# Side-chain substitutions in a nanobody against RsfS

The target was ribosomal silencing factor RsfS from Fibrobacterota.

Target sequence: MKNTAEKPLGGKELVDVVVKSAQEKLAEEIVVIDISELHGTADWFIICQGDNTVHNSAIAGGIVGSTKELGTRPWREEGSEEGRWVLIDYSDVVVHIMLPELRTYYDLEELWSKGKRTDIPGASS

Starting nanobody, numbered sequentially rather than by an antibody scheme: QLQLVESGGGLVQAGGSMRLSCAASRNIRYFLSGWHRQAPGKQRELVAKILDGGTDYADSVKGRFTISRDNTKNTVYLQMNSLKVEDTAVYYCAANEPGTIKRYWGQGTQVTVSS

Structure prediction before any mutation:
Amino acid sequence: MKNTAEKPLGGKELVDVVVKSAQEKLAEEIVVIDISELHGTADWFIICQGDNTVHNSAIAGGIVGSTKELGTRPWREEGSEEGRWVLIDYSDVVVHIMLPELRTYYDLEELWSKGKRTDIPGASS
Amino acid sequence: QLQLVESGGGLVQAGGSMRLSCAASRNIRYFLSGWHRQAPGKQRELVAKILDGGTDYADSVKGRFTISRDNTKNTVYLQMNSLKVEDTAVYYCAANEPGTIKRYWGQGTQVTVSS
């Protein structure tokens, strides 16, 4: 068996780590969308929200910290200090963490309505 | 700083087609990009938006307009088919930056649909 233990996370394995990390930081309204059949640059789209900007920054830090411990760093991270609209790009997985009002206003989920959507229950539920 | 420059507008007969282009001064791959329009005497309204291959349209243009993006040219397009007189408006390109939440607008391009 070829050893791939040093490979960075990707695909569904990365999605699972992101979701678990978001849940541990009490992110709400976590949505995972499989967009691999669409003609975009990513395969997975993850959207969630915290209560406020500090909460969103903590969710972002939790995600990035957890994936980094497993050898995976984002290609790009925007907005984590401000916490209003955080973007974390892992190439095949893209994460958005938004204040509820911005999430509603921009309605990013409708953009990928043709993808395969999964709503993730909150932590400990 | 981001600059957006629209082009492609003009006069077209009803039932015709037209393609608008919005050239961005830098990479906008992560921006929520779109087109808005403002008809005479009316408020500016969203027409279409695009992010990472996902698209959404105002009901009034669904099936007739197609938004697309070429990341290698930093350009967003609006293909307008089956044009109607009520599509007459100034069309504005917009882009919303994650993180900063800044919204950028182009100067607009006039589209006039004659009967």
């Amino acid at each position: 068996m070829k050893n791939t233990a040093e490979k960075p996370l990707g695909g569904k394995e990365l999605v699972d780590v992101v979701v678990k990390s978001a849940q541990e930081k009490l992110a709400e309204e976590i949505v995972v969308i499989d967009i691999s059949e669409l003609h975009g640059t990513a395969d997975w789209f993850i959207i969630c929200q915290g209560d406020n900007t500090v909460h969103n920054s903590a969710i972002a830090g939790g995600i990035v910290g957890s994936t980094k411990e497993l050898g995976t760093r984002p290609w790009r991270e925007e907005g984590s200090e401000e916490g209003r609209w955080v973007l974390i790009d892992y190439s095949d997985v893209v994460v958005h963490i938004m204040l509820p009002e911005l999430r509603t206003y921009y309605d990013l989920e409708e953009l990928w309505s043709k993808g395969k959507r999964t709503d993730i229950p909150g932590a400990s539920s | 700083q981001l600059q957006l420059v629209e082009s492609g507008g003009g006069l077209v007969q009803a039932g015709g087609s037209m393609r608008l282009s919005c050239a961005a001064s830098r990479n906008i791959r992560y921006f929520l990009s779109g087109w808005h329009r403002q008809a005479p005497g009316k408020q500016r309204e969203l027409v279409a938006k695009i992010l990472d291959g996902g698209t959404d349209y105002a009901d009034s243009v669904k099936g007739r307009f197609t938004i697309s993006r070429d990341n290698t040219k930093n350009t967003v397009y609006l293909q307008m088919n089956s044009l109607k007189v009520e599509d007459t408006a100034v069309y504005y390109c917009a882009a919303n930056e994650p993180g900063t939440i800044k919204r950028y607008w182009g100067q607009g391009t006039q589209v006039t649909v004659s009967s």

All structures and binding outcomes here were predicted by computation, not measured.

## 1. Arg103 to glutamate

Predicted binding improved greatly with glutamate in place of Arg103 in the nanobody's CDR3. The arginine had hydrogen-bonded to target Tyr105, which the glutamate only grazed, and binder Asn96 lost its hydrogen bond to target Tyr106. These losses did not explain the gain, although the charge reversal may have mattered. The variant replaced the starting design as the reference, the design on which substitutions were made and against which they were judged.

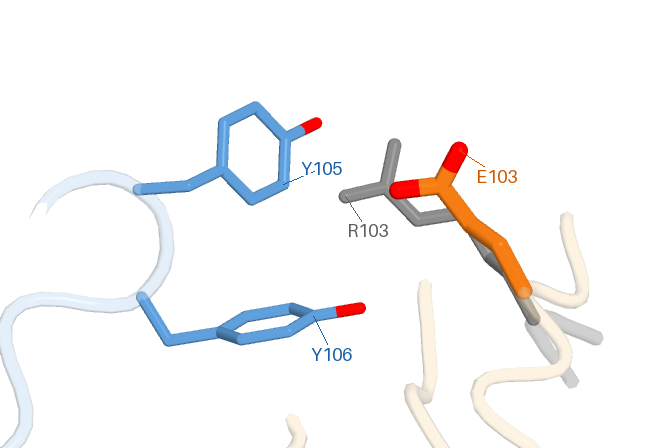
Glutamate (orange) in place of binder Arg103 (gray), with target Tyr105 and Tyr106 in blue. Dashes in these pictures mark polar contacts in a single prediction; the discussion ignores those that don't recur across predictions.

## 2. Pro98 to leucine

With leucine in place of Pro98 in CDR3, the modelled interaction suffered. Proline had rested against target Trp85 and Leu87, while leucine kept only Trp85. Despite new CDR2 contacts, binder Gly99 lost its backbone hydrogen bond to target Trp85, and binder Leu32 and Leu51 both left target Leu108. Proline's rigid ring may have held the loop in a useful shape.

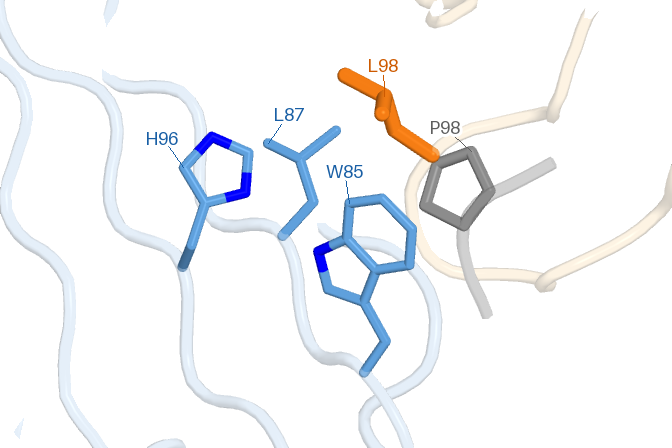
Leucine in place of binder Pro98, with target Trp85, Leu87 and His96.

## 3. Gly54 to arginine

The variant with arginine in place of Gly54 in CDR2 looked like a far worse binder than the reference in the predictions. Glycine had only brushed target Leu111 and Trp112. Arginine lay against both, reached target Leu38 and hydrogen-bonded to the Leu111 backbone. However, neighbouring binder Thr55 lost its own backbone hydrogen bond to that leucine, suggesting that making room for a side chain disturbed the main-chain pairing.

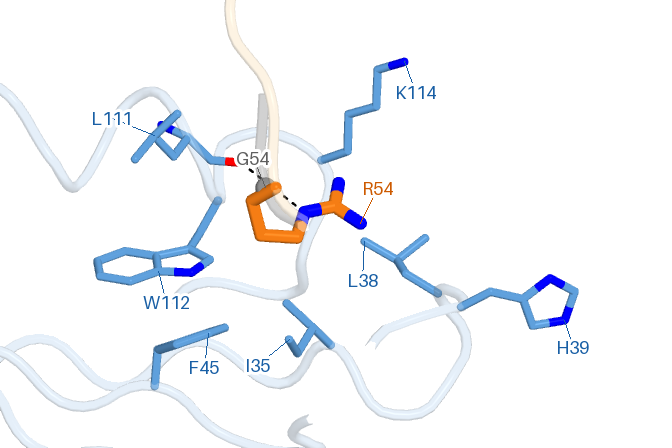
Arginine in place of binder Gly54, with target residues including Leu38, Leu111 and Trp112.

## 4. Tyr30 to histidine, Ile101 to phenylalanine

The short version for histidine in place of Tyr30 in CDR1 and phenylalanine in place of Ile101 in CDR3: much worse predicted binding. Histidine kept the hydrogen bond to target Asp89 and the contact with Leu87, but exchanged target Arg76 for Val94. Phenylalanine retained isoleucine's target partners, Arg84, Trp85 and Leu102, and added Tyr106. Elsewhere, binder Leu32 left target Leu108, and binder Asp52 lost its hydrogen bond to target Thr41. Neither substitution could be blamed individually.

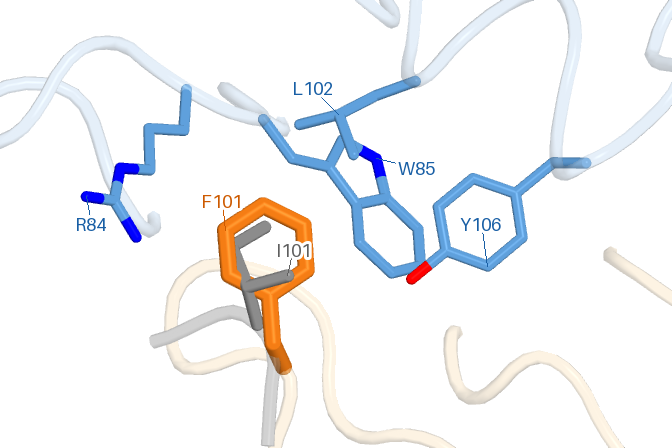
Phenylalanine in place of binder Ile101, with target Arg84, Trp85, Leu102 and Tyr106.

## 5. Gly54 to tyrosine

Computed binding worsened sharply with tyrosine in place of Gly54. Where glycine had made little contact, tyrosine reached target Ile35, Leu38, Gly40 and Trp112 and hydrogen-bonded to the backbone of target Ala42. As with arginine, though, the backbone bond between binder Thr55 and target Leu111 disappeared, and this time so did the bond from binder Asp52 to target Thr41. The extra packing apparently could not compensate.

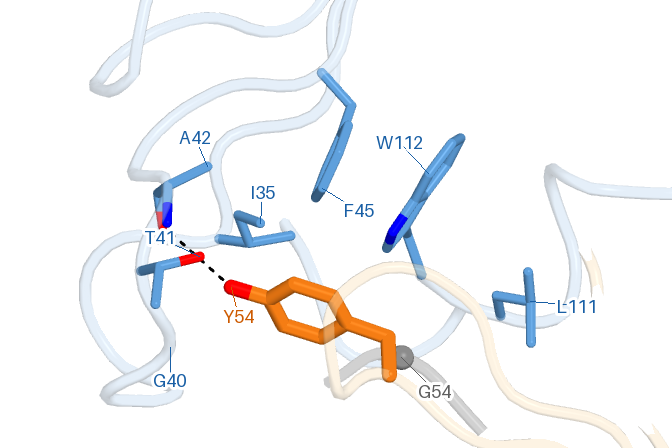
Tyrosine in place of binder Gly54, with target residues including Ile35, Gly40, Ala42 and Trp112.

## 6. Gly99 to arginine

The predicted interaction suffered badly with arginine in place of Gly99 in CDR3. Glycine had formed a main-chain hydrogen bond with target Trp85. The variant could not be placed reliably on the target, so its contacts were unknown. Possibly such a close backbone approach left no room for a long side chain.

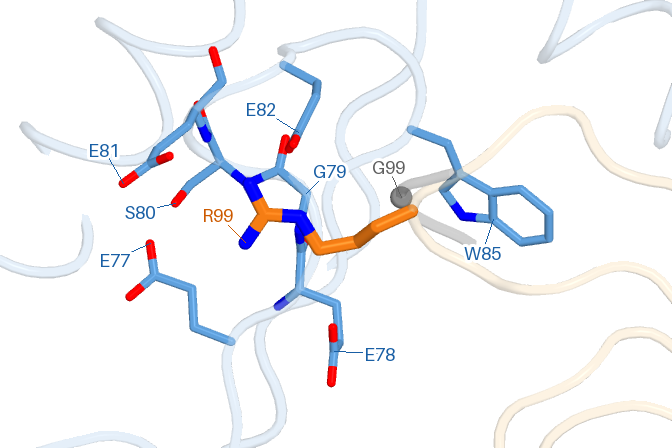
Arginine in place of binder Gly99, overlaid on the reference's pose, with target Glu77 through Glu82 and Trp85.

## 7. Tyr30 to glycine

With glycine in place of Tyr30, the modelled variant looked like a worse binder than the reference. Tyrosine had lain against target Arg76, Leu87 and Asp89, hydrogen-bonding to the aspartate. Glycine lost that bond and scarcely reached the other two residues. Binder Arg29 picked up hydrogen bonds to target Arg76 and Ser91, but these seemed a poor exchange for a side chain offering both a broad ring and a polar tip.

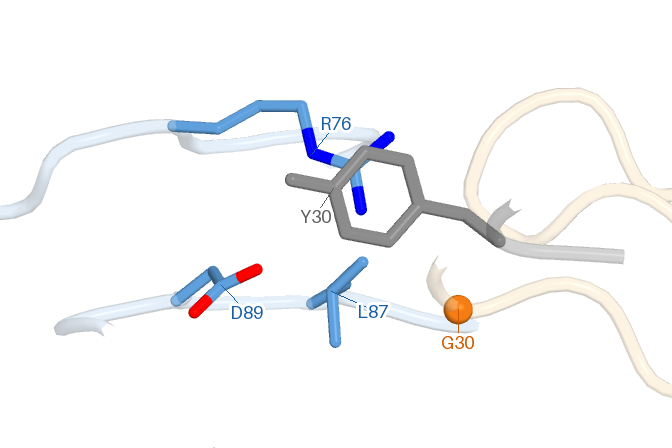
Glycine in place of binder Tyr30, with target Arg76, Leu87 and Asp89.

## 8. Asp56 to asparagine

For asparagine in place of Asp56 in CDR2, the prediction came down to no real change in binding. Aspartate had sat near the like charges of target Asp107 and Glu110, in contact with Glu110 and Leu111. The neutral amide removed that charge conflict but made only glancing contact. Relief of repulsion and loss of packing may have cancelled out, and the reference kept its aspartate.

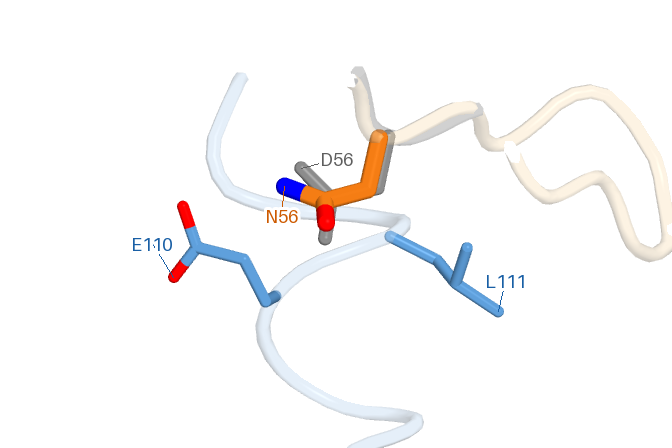
Asparagine in place of binder Asp56, with target Glu110 and Leu111.

## 9. Gly54 to phenylalanine

Predicted binding worsened with phenylalanine in place of Gly54. Unlike glycine, the ring nestled among target Ile35, Leu38, Phe45, Leu111 and Trp112, a chemically sensible hydrophobic match. Yet binder Thr55 again lost its backbone bond to target Leu111. Arginine, tyrosine and phenylalanine all shared that loss, which pointed to bulk at this position distorting the loop.

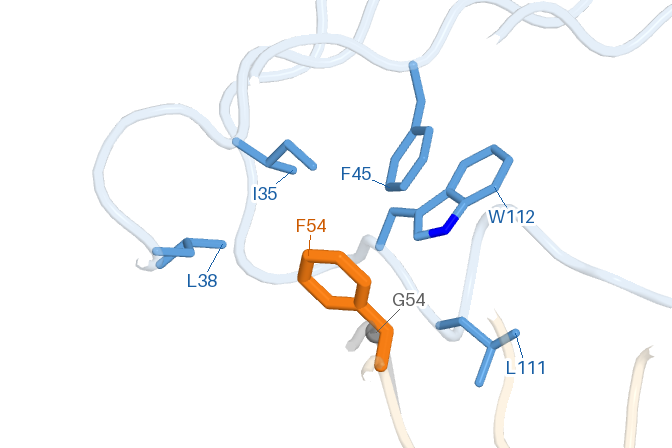
Phenylalanine in place of binder Gly54, with target Ile35, Leu38, Phe45, Leu111 and Trp112.

## 10. Tyr30 to asparagine, Pro98 to tyrosine

With asparagine in place of Tyr30 and tyrosine in place of Pro98, the computed interaction suffered heavily. The short asparagine made no lasting contact, giving up target Arg76, Leu87 and Asp89. The new tyrosine met target His96 instead of Trp85 and Leu87, and binder Leu32 lost target Leu108. Both positions had surrendered their packing partners, so either could have contributed.

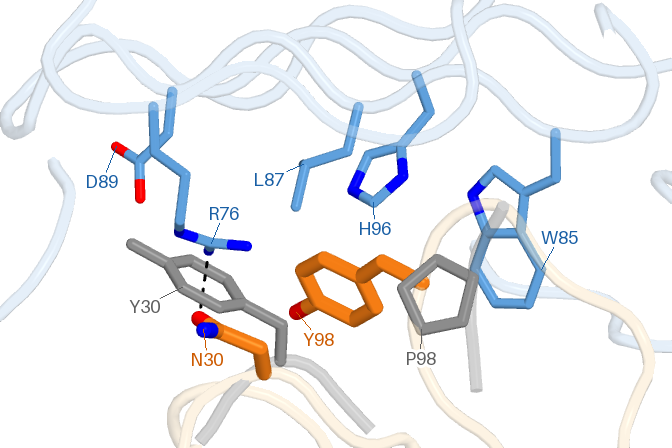
Tyrosine in place of binder Pro98 and asparagine in place of Tyr30, with target Arg76, Trp85, Leu87, Asp89 and His96.

## 11. Leu32 to valine, Asp52 to asparagine

The variant with valine in place of Leu32 in CDR1 and asparagine in place of Asp52 in CDR2 was predicted to be a far worse binder than the reference. The shorter valine touched target Trp85 rather than Tyr106 and Leu108. Asparagine leaned on target Trp112 and lacked aspartate's hydrogen bond to target Thr41. Binder Leu51 also lost target Leu108. Both substitutions were conservative, yet both positions changed partners, and their effects could not be separated.

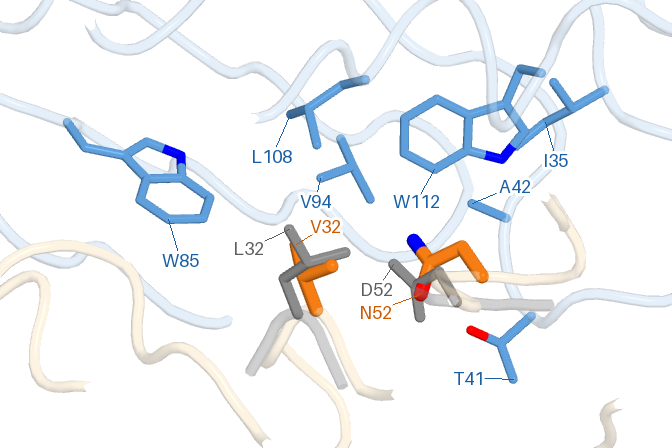
Asparagine in place of binder Asp52 and valine in place of Leu32, with target residues including Thr41, Trp85, Leu108 and Trp112.

## 12. Pro98 to tyrosine

The short version for tyrosine in place of Pro98 on its own: much weaker expected binding. Tyrosine kept proline's contacts with target Trp85 and Leu87 and added His96. However, binder Leu32 lost target Leu108, as it had whenever this proline was replaced. A larger residue with a freer backbone may have shifted how the neighbouring parts of the nanobody sat.

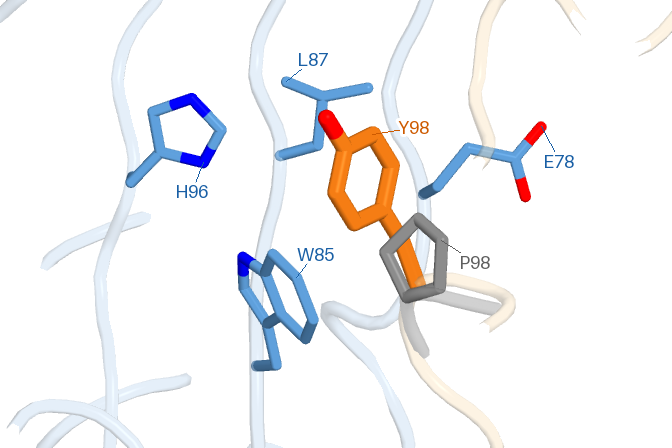
Tyrosine in place of binder Pro98, with target Glu78, Trp85, Leu87 and His96.

## 13. Gly53 to valine, Ile101 to proline

With valine in place of Gly53 in CDR2 and proline in place of Ile101 in CDR3, predicted binding improved. Glycine had only skimmed target Trp112, whereas valine settled against target Leu38 and Gly40. Proline preserved isoleucine's contacts with target Arg84, Trp85 and Leu102. New hydrogen bonds joined binder Asp52 to the target Thr41 backbone, binder Asn96 to target Tyr106, and the binder Thr100 backbone to target Arg84.

Added hydrophobic contact, a stiffer CDR3 or both could have been responsible. The two substitutions were carried forward together in the new reference.

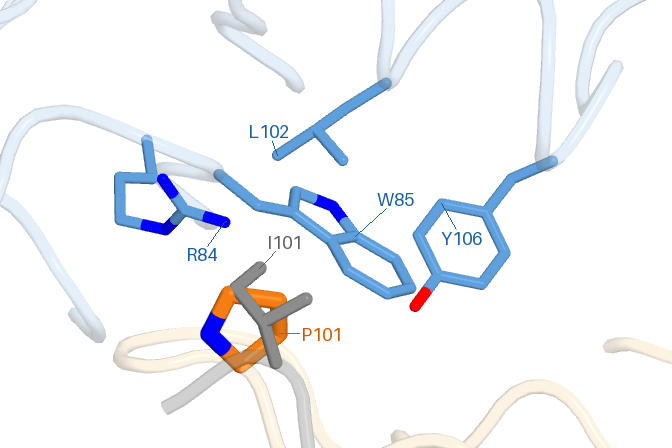
Proline in place of binder Ile101, with target Arg84, Trp85, Leu102 and Tyr106.

## 14. Tyr30 and Asp52 to glutamine

With glutamine in place of both Tyr30 and Asp52, the modelled interaction suffered greatly. Binder Gln30 still hydrogen-bonded to target Asp89 and touched Leu87, but lost Arg76. Binder Gln52 bonded to target Thr41 without also engaging its backbone as aspartate had. The bond between binder Thr100 and target Arg84 went too. Hydrogen-bonding ability alone seemed insufficient without the original shapes, though the cost of each substitution remained unknown.

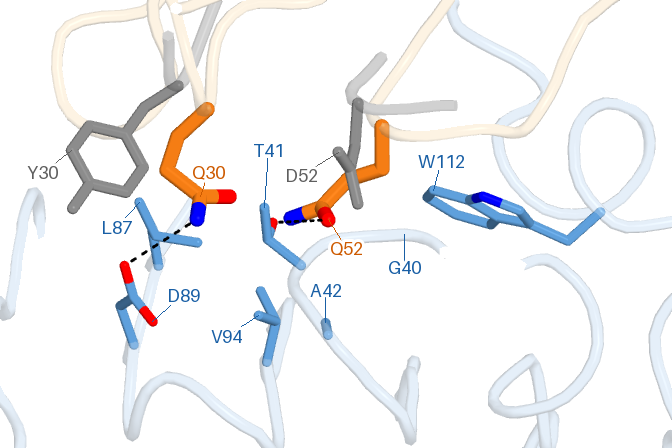
Glutamine in place of binder Tyr30 and Asp52, with target residues including Thr41, Leu87 and Asp89.

## 15. Leu32 to valine, Asp52 to tyrosine

The variant with valine in place of Leu32 and tyrosine in place of Asp52 looked, as computed, like a much poorer binder than the reference. Valine again traded target Tyr106 and Leu108 for Trp85. Tyrosine met target Phe45 and Trp112 but gave up the hydrogen bonds to Thr41, and binder Leu51 lost target Leu111. Reduced hydrophobic reach and a missing polar anchor were both plausible causes, and neither was isolated.

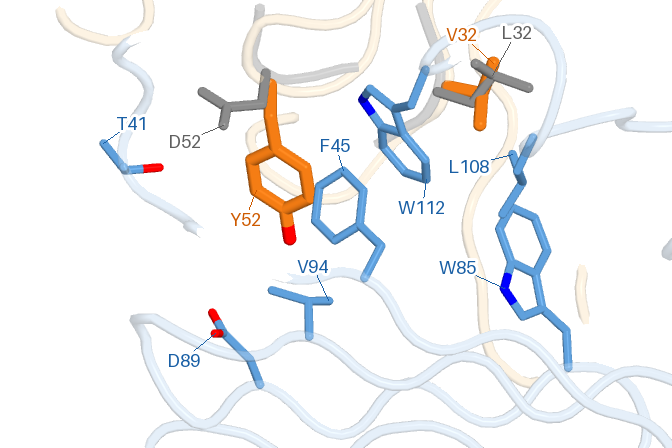
Tyrosine in place of binder Asp52 and valine in place of Leu32, with target residues including Thr41, Phe45, Trp85 and Trp112.

## 16. Asn96 to alanine

In short, alanine in place of Asn96 in CDR3 gave better predicted binding. Alanine stayed against target Tyr106 without asparagine's hydrogen bond. Binder Glu103 bonded to that tyrosine instead, while binder Pro101 gained contact with it and lost target Arg84. Binder Lys49 added a bond to the backbone of target Asp107. The small methyl group may have freed the tyrosine for a better-suited partner. This variant became the reference.

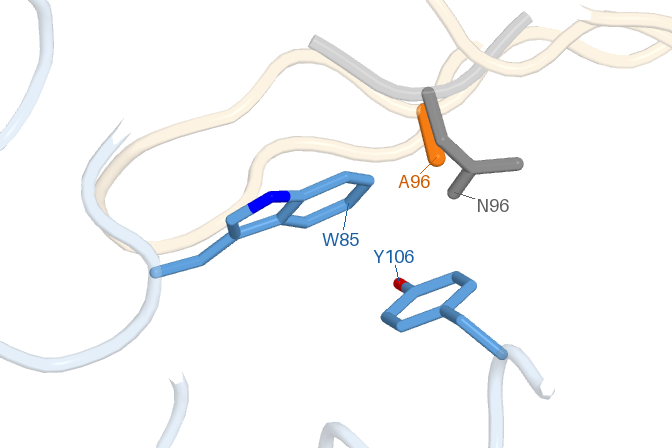
Alanine in place of binder Asn96, with target Trp85 and Tyr106.

## 17. Glu103 to arginine

Predicted binding worsened with arginine in place of Glu103, a return to the starting residue. Glutamate had touched and hydrogen-bonded to target Tyr106, whereas arginine did both with target Tyr105. Binder Pro101 regained target Arg84 but lost Leu102 and Tyr106, and binder Thr100 lost its backbone bond to target Arg84. Glutamate was thus favored in two backgrounds. Its bond to Tyr106 may have helped here, but could not account for the first variant, which lacked it.

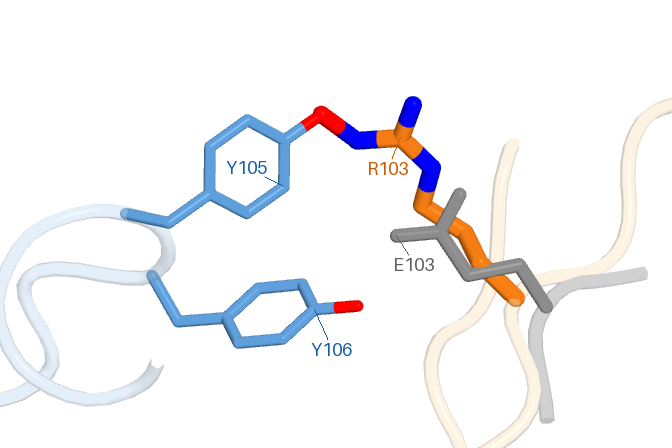
Arginine in place of binder Glu103, with target Tyr105 and Tyr106.

## The resulting design

The best design was variant 16, with valine in place of Gly53, alanine in place of Asn96, proline in place of Ile101 and glutamate in place of Arg103. It was predicted to bind far better than the starting nanobody, and its interface was modelled with confidence.

Final sequence: QLQLVESGGGLVQAGGSMRLSCAASRNIRYFLSGWHRQAPGKQRELVAKILDVGTDYADSVKGRFTISRDNTKNTVYLQMNSLKVEDTAVYYCAAAEPGTPKEYWGQGTQVTVSS

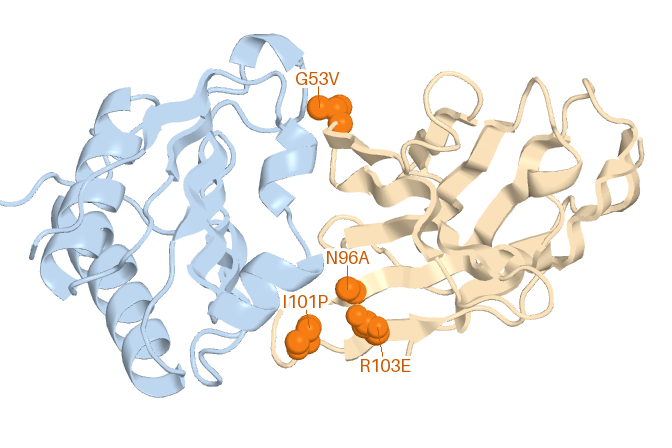
The whole final complex, with the target pale blue, the binder pale orange and the side chains that differ from the start as orange spheres.

## What this target wants from a binder

In CDR1, the predictions favored tyrosine at position 30, covering target Arg76 and Leu87 while hydrogen-bonding to Asp89. They also favored keeping leucine at 32 against target Tyr106 and Leu108, and, in CDR2, aspartate at 52 bonded to target Thr41, although those two positions were only ever changed together.

Elsewhere in CDR2, they favored glycine at 54, which preserved the backbone pairing of binder Thr55 with target Leu111. Binder Lys49 bonded to the target backbone and binder Leu51 covered target Leu111 and Trp112, but neither was varied. Position 56 accepted aspartate or asparagine.

In CDR3, the preferred arrangement was proline at 98 and glycine at 99 against target Trp85, with a small alanine at 96 and an acidic glutamate at 103 around target Tyr106. Compact nonpolar residues at 53 and 101, valine and proline, were favored as a pair.

The predictions argued against bulky side chains at binder positions 54, 98 and 99, arginine at 103, and giving up Tyr30. Extra side-chain contact was repeatedly a poor trade when it displaced a backbone hydrogen bond or existing hydrophobic packing.